# Fitting a minibinder to a DUF47 family protein

A hydrophobic helical surface bordered by charges poses a double problem: a binder has to cover the oily side chains while leaving the charged ones with partners or water. This site on a bacterial DUF47 family protein is such a surface, with leucines, valines and a phenylalanine lying beside arginines, lysines and glutamate.

The target sequence: MNAVKKTRQRIQDLFSRKPNRFIARLLQQSAIVVEGTQALIDYMDKPSKKNAALVRDYEKQADEVRRILIDELNRTFVTPIDREDLFGLSRAIDDIMDYAYSTTNEMDILNVAPNDYLRAMAVLLHNGAEEIHLAMERLEHHPNVADTHAVRVKAIENNMDVLYAEALAHLFDDPRSLKDVVNMLKLREIYRHMFHAVGSTDQAANYINDIVMKFY

The starting binder, 71 residues long: MMSKEEFFKEVAEIMQKIKDDYSADNTLELIYILAKAVKYDDEHEGENEKAKEIVKNVVELFKEVDEAEKQ

Predicted structure:
Amino acid sequence: MNAVKKTRQRIQDLFSRKPNRFIARLLQQSAIVVEGTQALIDYMDKPSKKNAALVRDYEKQADEVRRILIDELNRTFVTPIDREDLFGLSRAIDDIMDYAYSTTNEMDILNVAPNDYLRAMAVLLHNGAEEIHLAMERLEHHPNVADTHAVRVKAIENNMDVLYAEALAHLFDDPRSLKDVVNMLKLREIYRHMFHAVGSTDQAANYINDIVMKFY
Amino acid sequence: MMSKEEFFKEVAEIMQKIKDDYSADNTLELIYILAKAVKYDDEHEGENEKAKEIVKNVVELFKEVDEAEKQ
């Protein structure tokens, strides 16, 4: 492969309407995360080993797609979209499932039942994952629409900030016994996983915005 | 079975670790040791000034941790 052939391919990619290879991987990854965050909602509605295993299986699938993306990026000498933004976006999307899995795993280990706060947090996370996936669908051909979806993710993250603050305030409201404190600590750790999961959606939105500004 | 003296010493050490450098692992350690004490305390229900002191100290610690993270 010589520089002339690579330059020609870059020009052809700019004028093509077919999906960019790396955007196609991000589409695949975000689609899995939409399904995985739906599985988290299902777990919060009906906790079971089966529903927990589904969340873990989607986490594994998302991680596998990210590893393929990393391998493809490492084998590509020049990328039209900034390499650091592609790595960062893919990591932020994968972290959503890491935190979702940590949530179900720790709820199981600590014997914590879902509550209304956790169910609401799972819905916010899933909505954020859907907006990210919609952004990936729009990124190549409608970058201004992709950026609009990224703005919606940031609004979802703001809603999580409020919900998380309310959940924590509820936890700290007059614990009187060691049992109350143990329950408070368990829920605090689980809420933090959900808070960080939505924080990862905000990170993904930042990378989407950077890609739109830099490349489109 | 851990003695009361050993329990308070271990709680204090874990709480100091969390104060110095918060980690989920140290928080889980605290949860486990307090959960053991809860099972014992529930079986022997009564006023326990040491348990009330622990409750107050843990709440204060995690309020401080959460405030520090807002910076």
């Amino acid at each position: 492969m010589n520089a002339v052939k690579k330059t020609r391919q870059r020009i052809q990619d700019l004028f093509s309407r077919k999906p960019n290879r790396f955007i196609a991987r991000l589409l695949q990854q975000s689609a899995i995360v939409v399904e995985g965050t739906q599985a988290l909602i299902d777990y919060m509605d009906k906790p079971s080993k089966k529903n927990a295993a589904l969340v873990r299986d989607y986490e594994k699938q998302a991680d596998e797609v990210r590893r393929i993306l990393i391998d493809e990026l490492n084998r590509t000498f020049v990328t039209p979209i900034d390499r650091e933004d592609l790595f960062g976006l893919s990591r932020a999307i994968d972290d959503i499932m890491d935190y979702a899995y940590s949530t179900t795993n720790e709820m199981d280990i600590l014997n914590v039942a879902p509550n209304d706060y956790l169910r609401a947090m799972a819905v916010l996370l899933h909505n954020g994952a859907e907006e990210i996936h919609l952004a990936m669908e729009r990124l190549e051909h409608h970058p201004n629409v992709a950026d609009t979806h990224a703005v919606r993710v940031k609004a979802i993250e703001n809603n999580m900030d409020v919900l998380y603050a309310e959940a924590l305030a509820h936890l700290f409201d007059d614990p009187r016994s060691l049992k109350d404190v143990v329950n408070m600590l368990k829920l605090r750790e689980i809420y933090r996983h959900m808070f960080h999961a939505v924080g990862s959606t905000d990170q993904a939105a930042n990378y989407i915005n950077d890609i739109v500004m830099k490349f489109y | 079975m851990m003695s009361k003296e050993e329990f308070f010493k271990e709680v204090a050490e874990i709480m100091q670790k969390i104060k110095d450098d918060y980690s989920a692992d140290n928080t889980l350690e605290l949860i486990y040791i307090l959960a053991k004490a809860v099972k014992y305390d529930d079986e022997h229900e009564g006023e326990n000034e040491k348990a009330k002191e622990i409750v107050k100290n843990v709440v204060e610690l995690f309020k401080e941790v959460d405030e520090a993270e807002k910076q």

All structures and binding outcomes here are computed predictions, with no measurements behind them. Each variant is compared with the parent sequence, the best design up to that point.

## Leucine in place of Val58

The binder's Val58, in helix 3, rests against the target's Val181 and Leu185. In this model, leucine appears to leave the binder far worse at binding. No reliable pose emerges, perhaps because the longer side chain crowds a snug spot.

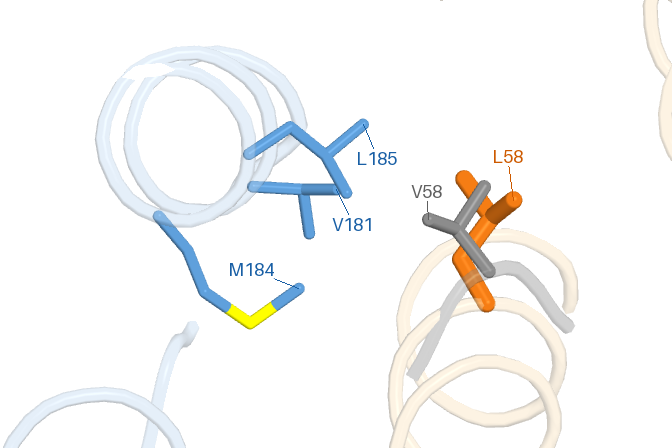
Leucine in place of Val58 near the target's Val181, Met184 and Leu185, with the old side chain gray, the new one orange and target residues blue. Here and below, any dashes link polar atoms that lie close in one sampled model; a bond that most other predictions lack is treated as absent in the text.

## Tyrosine in place of Leu34, phenylalanine in place of Ala35, glutamate in place of Val38

In binder helix 2, Leu34 grazes the target's Leu178, Val181, Val182 and Leu185, Ala35 brushes Val182, and Val38 meets Leu178 and Lys179. Where these substitutions are made, predicted affinity drops sharply. The binding arrangement becomes uncertain. Added bulk or a charge on the oily face could be responsible.

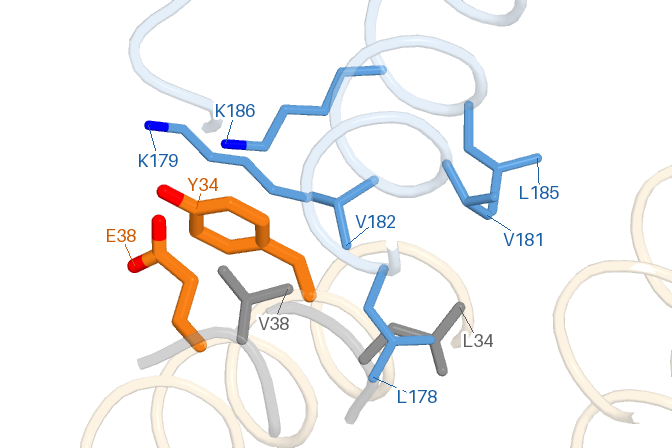
Tyrosine at 34 and glutamate at 38, overlaid on the parent's pose near the target's Leu178, Lys179 and Val182.

## Glutamine in place of Tyr22, glutamate in place of Val55, methionine in place of Phe62

The binder's Tyr22, in a loop, hydrogen-bonds to the target's Arg188, Glu189 and Arg192 and lies against Arg192. In helix 3, Val55 covers target residues Arg176 through Leu178 and Val181, while Phe62 contacts Phe172, Leu185 and Arg188. With the substitutions introduced, modelled affinity falls steeply.

Gln22 keeps only the Arg188 bond, Glu55 trades Arg176 for a hydrogen bond to Leu178's backbone, and Met62 retains its partners. The binder's Thr27 gains a bond to the target's Glu189, but its Ala51 and Ile54 leave Leu178 and its Val59 leaves Met184. The new bonds apparently cannot make up for the lost contacts.

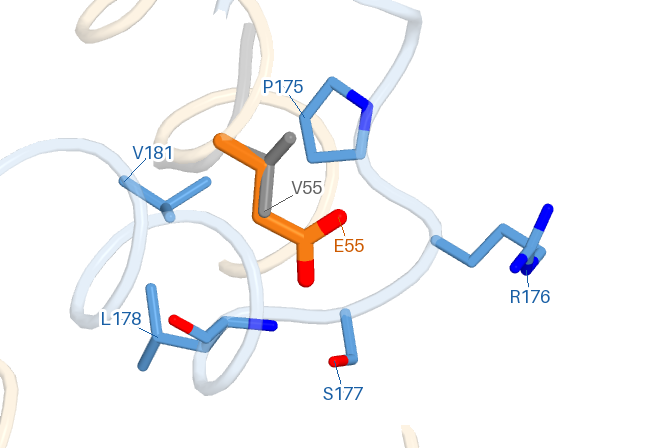
Glutamate in place of Val55 beside target residues Pro175 through Leu178 and Val181.

## Phenylalanine in place of Tyr32, leucine in place of Phe62, aspartate in place of Glu69

The binder's Tyr32 has no stable target contact, Phe62 sits against the target's Phe172, Leu185 and Arg188, and Glu69 forms a salt bridge with Arg192. The prediction for this combination is much weaker binding, with no trustworthy pose. Losing the ring at 62 or shortening the acid at 69 might explain it.

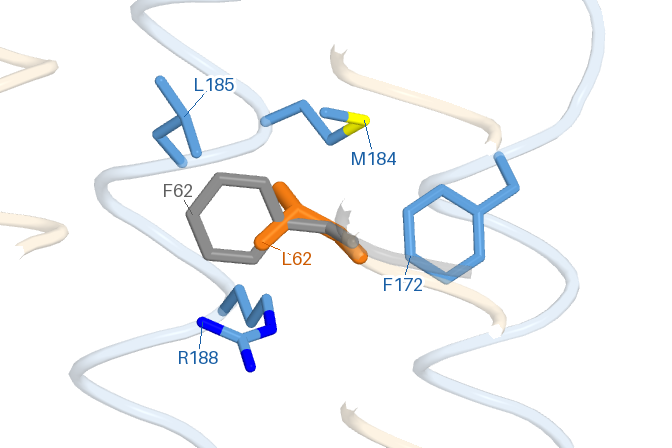
Leucine in place of Phe62 among the target's Phe172, Met184, Leu185 and Arg188.

## Methionine in place of Val55

The binder's Val55 sits where the target's Arg176–Ser177 loop meets Leu178 and Val181. Introduce methionine and what you get is a decline in predicted binding. Met55 touches the same residues, but the binder's Ala51 and Ile54 lose Leu178, and its Tyr22 loses the Arg188 bond. The longer chain may prop the surfaces apart.

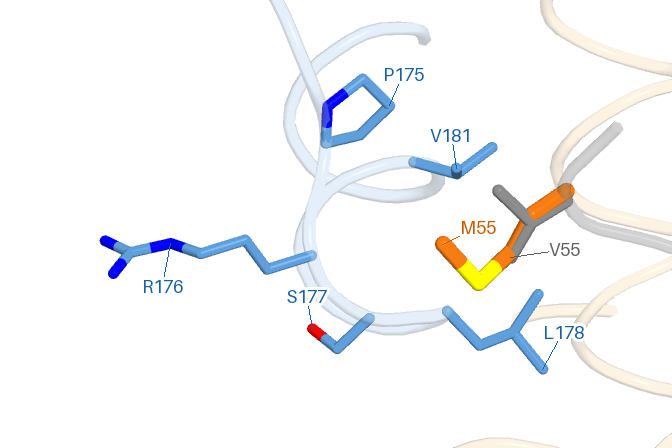
Methionine in place of Val55 beside target residues Pro175 through Leu178 and Val181.

## Phenylalanine in place of Tyr32

Tyr32, in binder helix 2, has no lasting partner on the target. When you put phenylalanine there alone, computed affinity roughly holds. Phe32 reaches the target's Leu110 without evident benefit, and the parent sequence stays. This suggests the earlier combination suffered from its changes at 62 or 69.

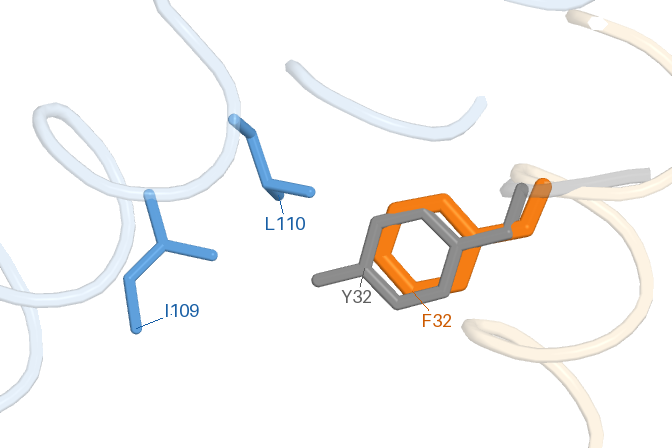
Phenylalanine in place of Tyr32 near the target's Ile109 and Leu110.

## Isoleucine in place of Leu28, glutamate in place of Val55, alanine in place of Val58

The binder's Leu28 contacts the target's Leu110, while Val55 and Val58 share its Val181. In the model, these substitutions appear to leave the binder far weaker, without a dependable pose. Charge at 55 and a cavity at 58 are plausible causes, though neither is isolated.

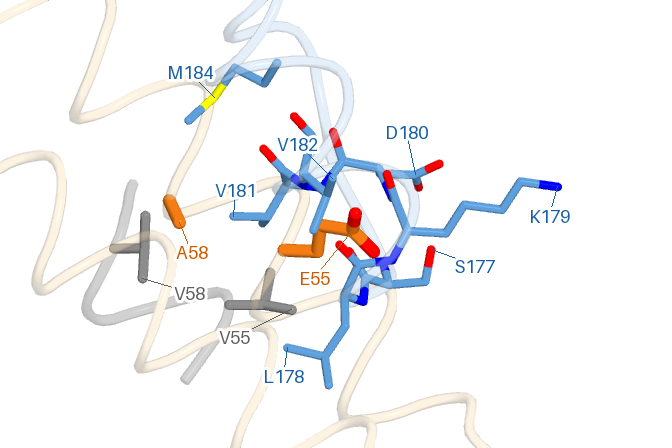
Glutamate at 55 and alanine at 58, overlaid on the parent's pose near the target's Ser177, Leu178 and Val181.

## Phenylalanine in place of Ile54

Ile54, in binder helix 3, leans on the target's Leu178. Where phenylalanine replaces it, expected affinity plunges and the placement becomes unreliable. The rigid ring may not fit where helices 2 and 3 gather around that leucine.

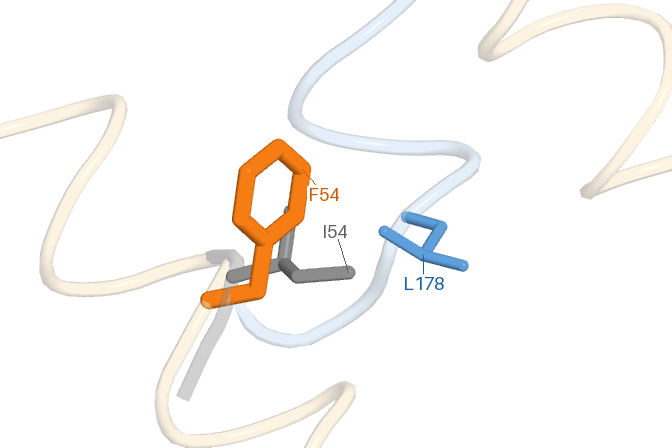
Phenylalanine in place of Ile54 next to the target's Leu178.

## Methionine in place of Phe62

The binder's Phe62 spans the target's Phe172, Leu185 and Arg188. With methionine alone introduced, predicted affinity falls a long way. Met62 has the same neighbors, so the contacts do not explain the loss. A flat aromatic ring may fill this space better than a flexible chain.

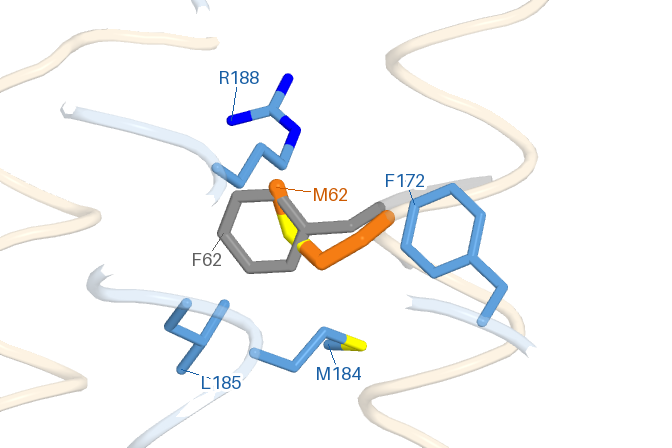
Methionine in place of Phe62 among the target's Phe172, Met184, Leu185 and Arg188.

## Histidine in place of Phe7

Phe7, in binder helix 1, makes no steady contact with the target. The computed verdict is that histidine makes the binder bind better. His7 also stays clear of the target, and the binder's Tyr22 loses its bond to the target's Glu189, so the contacts leave the gain unexplained. His7 joins the parent sequence.

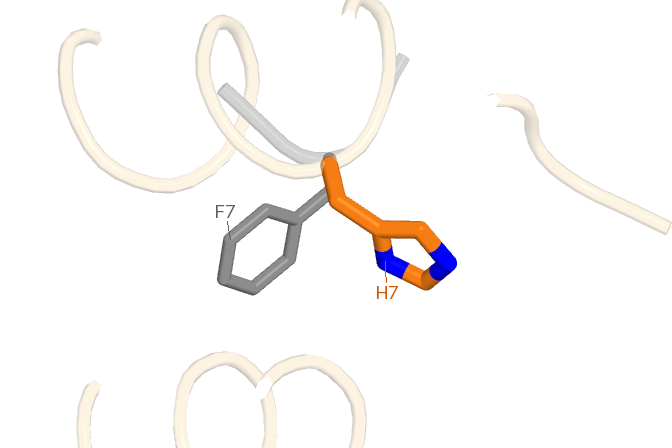
Histidine in place of Phe7, with no target residue close enough to draw.

## Leucine in place of Asp41

Asp41, in binder helix 2, also lacks a consistent target partner. Introduce leucine and you get an improvement in modelled binding. Leu41 just brushes the target's Leu178, while the binder's loop residue Glu47 now rests on Ser177 and hydrogen-bonds to Leu178's backbone. Replacing a charge with hydrocarbon may help this corner settle. Leu41 is carried forward.

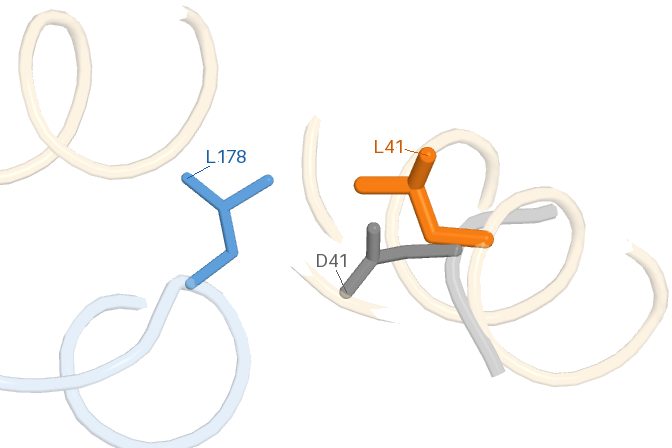
Leucine in place of Asp41 near the target's Leu178.

## Isoleucine in place of Leu41, proline in place of Glu47, alanine in place of Val59

The binder's Leu41 and Glu47 attend the target's Leu178, and Val59 touches its Met184. When you put in these substitutions, predicted affinity collapses and no convincing pose remains. Proline removes the carboxylate and stiffens the loop, and alanine offers less surface, but their effects cannot be separated.

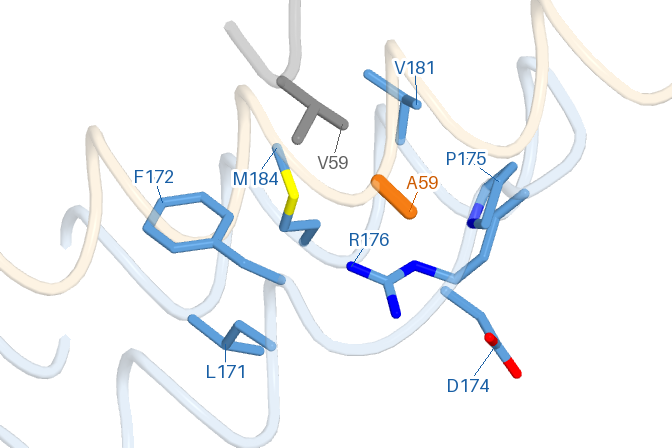
Alanine in place of Val59, overlaid on the parent's pose near the target's Phe172, Pro175 and Met184.

## Glutamate in place of Tyr22

The binder's Tyr22 now hydrogen-bonds to the target's Arg188 and Arg192 and lies against the latter. In this model, glutamate appears to weaken binding greatly, leaving the pose unresolved. An acid might seem suited to arginines, but like glutamine it lacks tyrosine's reach and ring, and the target's Glu189 may repel it.

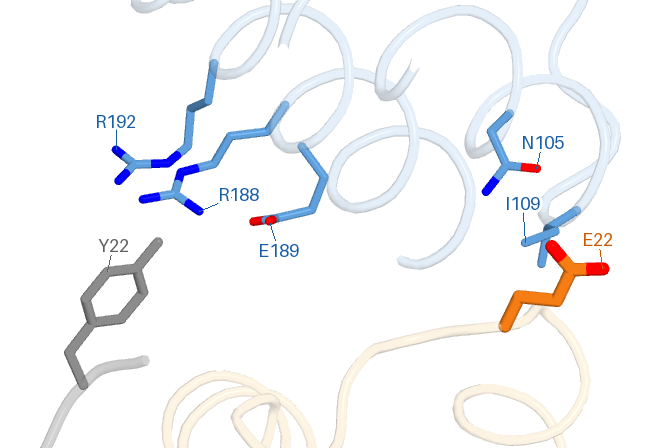
Glutamate in place of Tyr22, overlaid on the parent's pose near the target's Arg188, Glu189 and Arg192.

## Leucine in place of Ile54, tyrosine in place of Val55, glutamine in place of Phe62

The binder's Ile54 and Val55 share the target's Leu178, and Phe62 meets its Phe172, Leu185 and Arg188. Where all are replaced, computed affinity slides severely, with no credible arrangement. This is consistent with the earlier losses from enlarging 55 or removing the ring at 62.

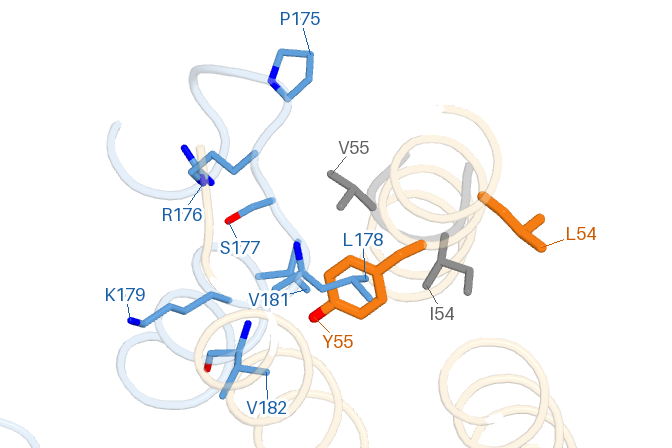
Tyrosine at 55 and leucine at 54, overlaid on the parent's pose near the target's Ser177, Leu178 and Val181.

## Lysine in place of Tyr32, serine in place of Ala35, arginine in place of Lys70

The binder's Tyr32 and Lys70 have no steady target contacts, and Ala35 skims the target's Val182. With these substitutions introduced, predicted affinity rises. Lys32 remains unengaged, Ser35 still skims Val182, and Arg70 grazes the target's Ala165 and Leu168. The binder's Asp66 also settles against Leu168 and Arg188. Closer seating of helix 3 may contribute, but no single substitution can claim the credit. All are kept.

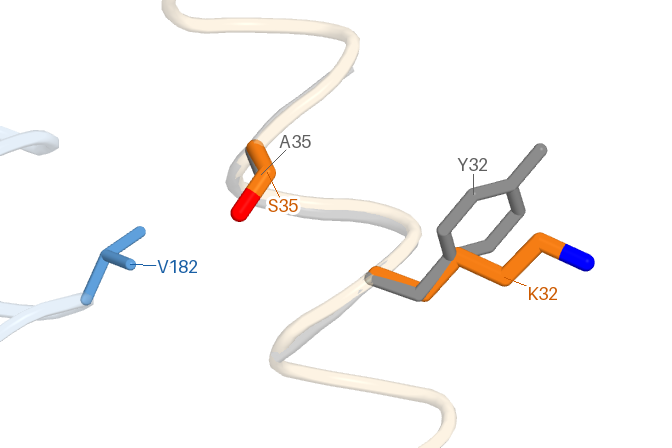
Serine in place of Ala35 and lysine in place of Tyr32, with the target's Val182.

## What this target wants

The best design carries His7, Lys32, Ser35, Leu41 and Arg70. It is predicted to bind far better than the starting binder, with a confidently modelled interface.

Its sequence: MMSKEEHFKEVAEIMQKIKDDYSADNTLELIKILSKAVKYLDEHEGENEKAKEIVKNVVELFKEVDEAERQ

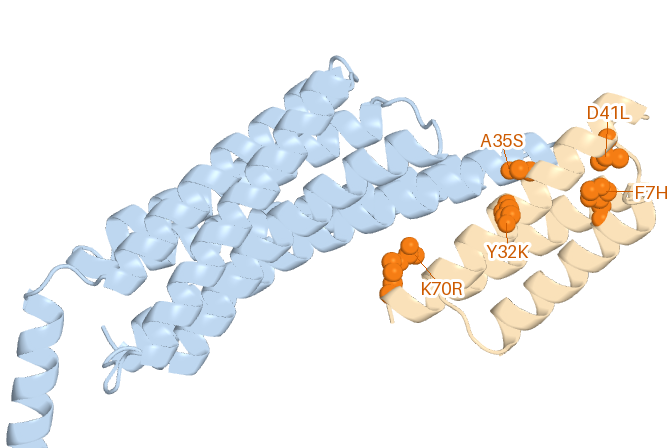
The final complex, with the target pale blue, the binder pale orange and side chains that differ from the start as orange spheres.

The predictions favor a closely fitted hydrophobic center. Binder residues Ile54, Val55 and Val58 supply compact, branched side chains against the target's Leu178, Val181 and Leu185, and enlarging any of them is disfavored. The binder's Leu30, Ile31, Leu34, Val38 and Val59 extend that cover, while position 62 does best with phenylalanine against the target's Phe172, Leu185 and Arg188.

At the rim, the modelled binder keeps Tyr22 and Asp66 at the target's Arg188, Glu69 at Arg192, and Glu47 at the backbone of Leu178, although only Tyr22 is tested alone. The predictions argue against added bulk or charge in the center and against losing the rings at 22 and 62. They favor changes at positions that initially touch the target little or not at all, such as leucine at 41.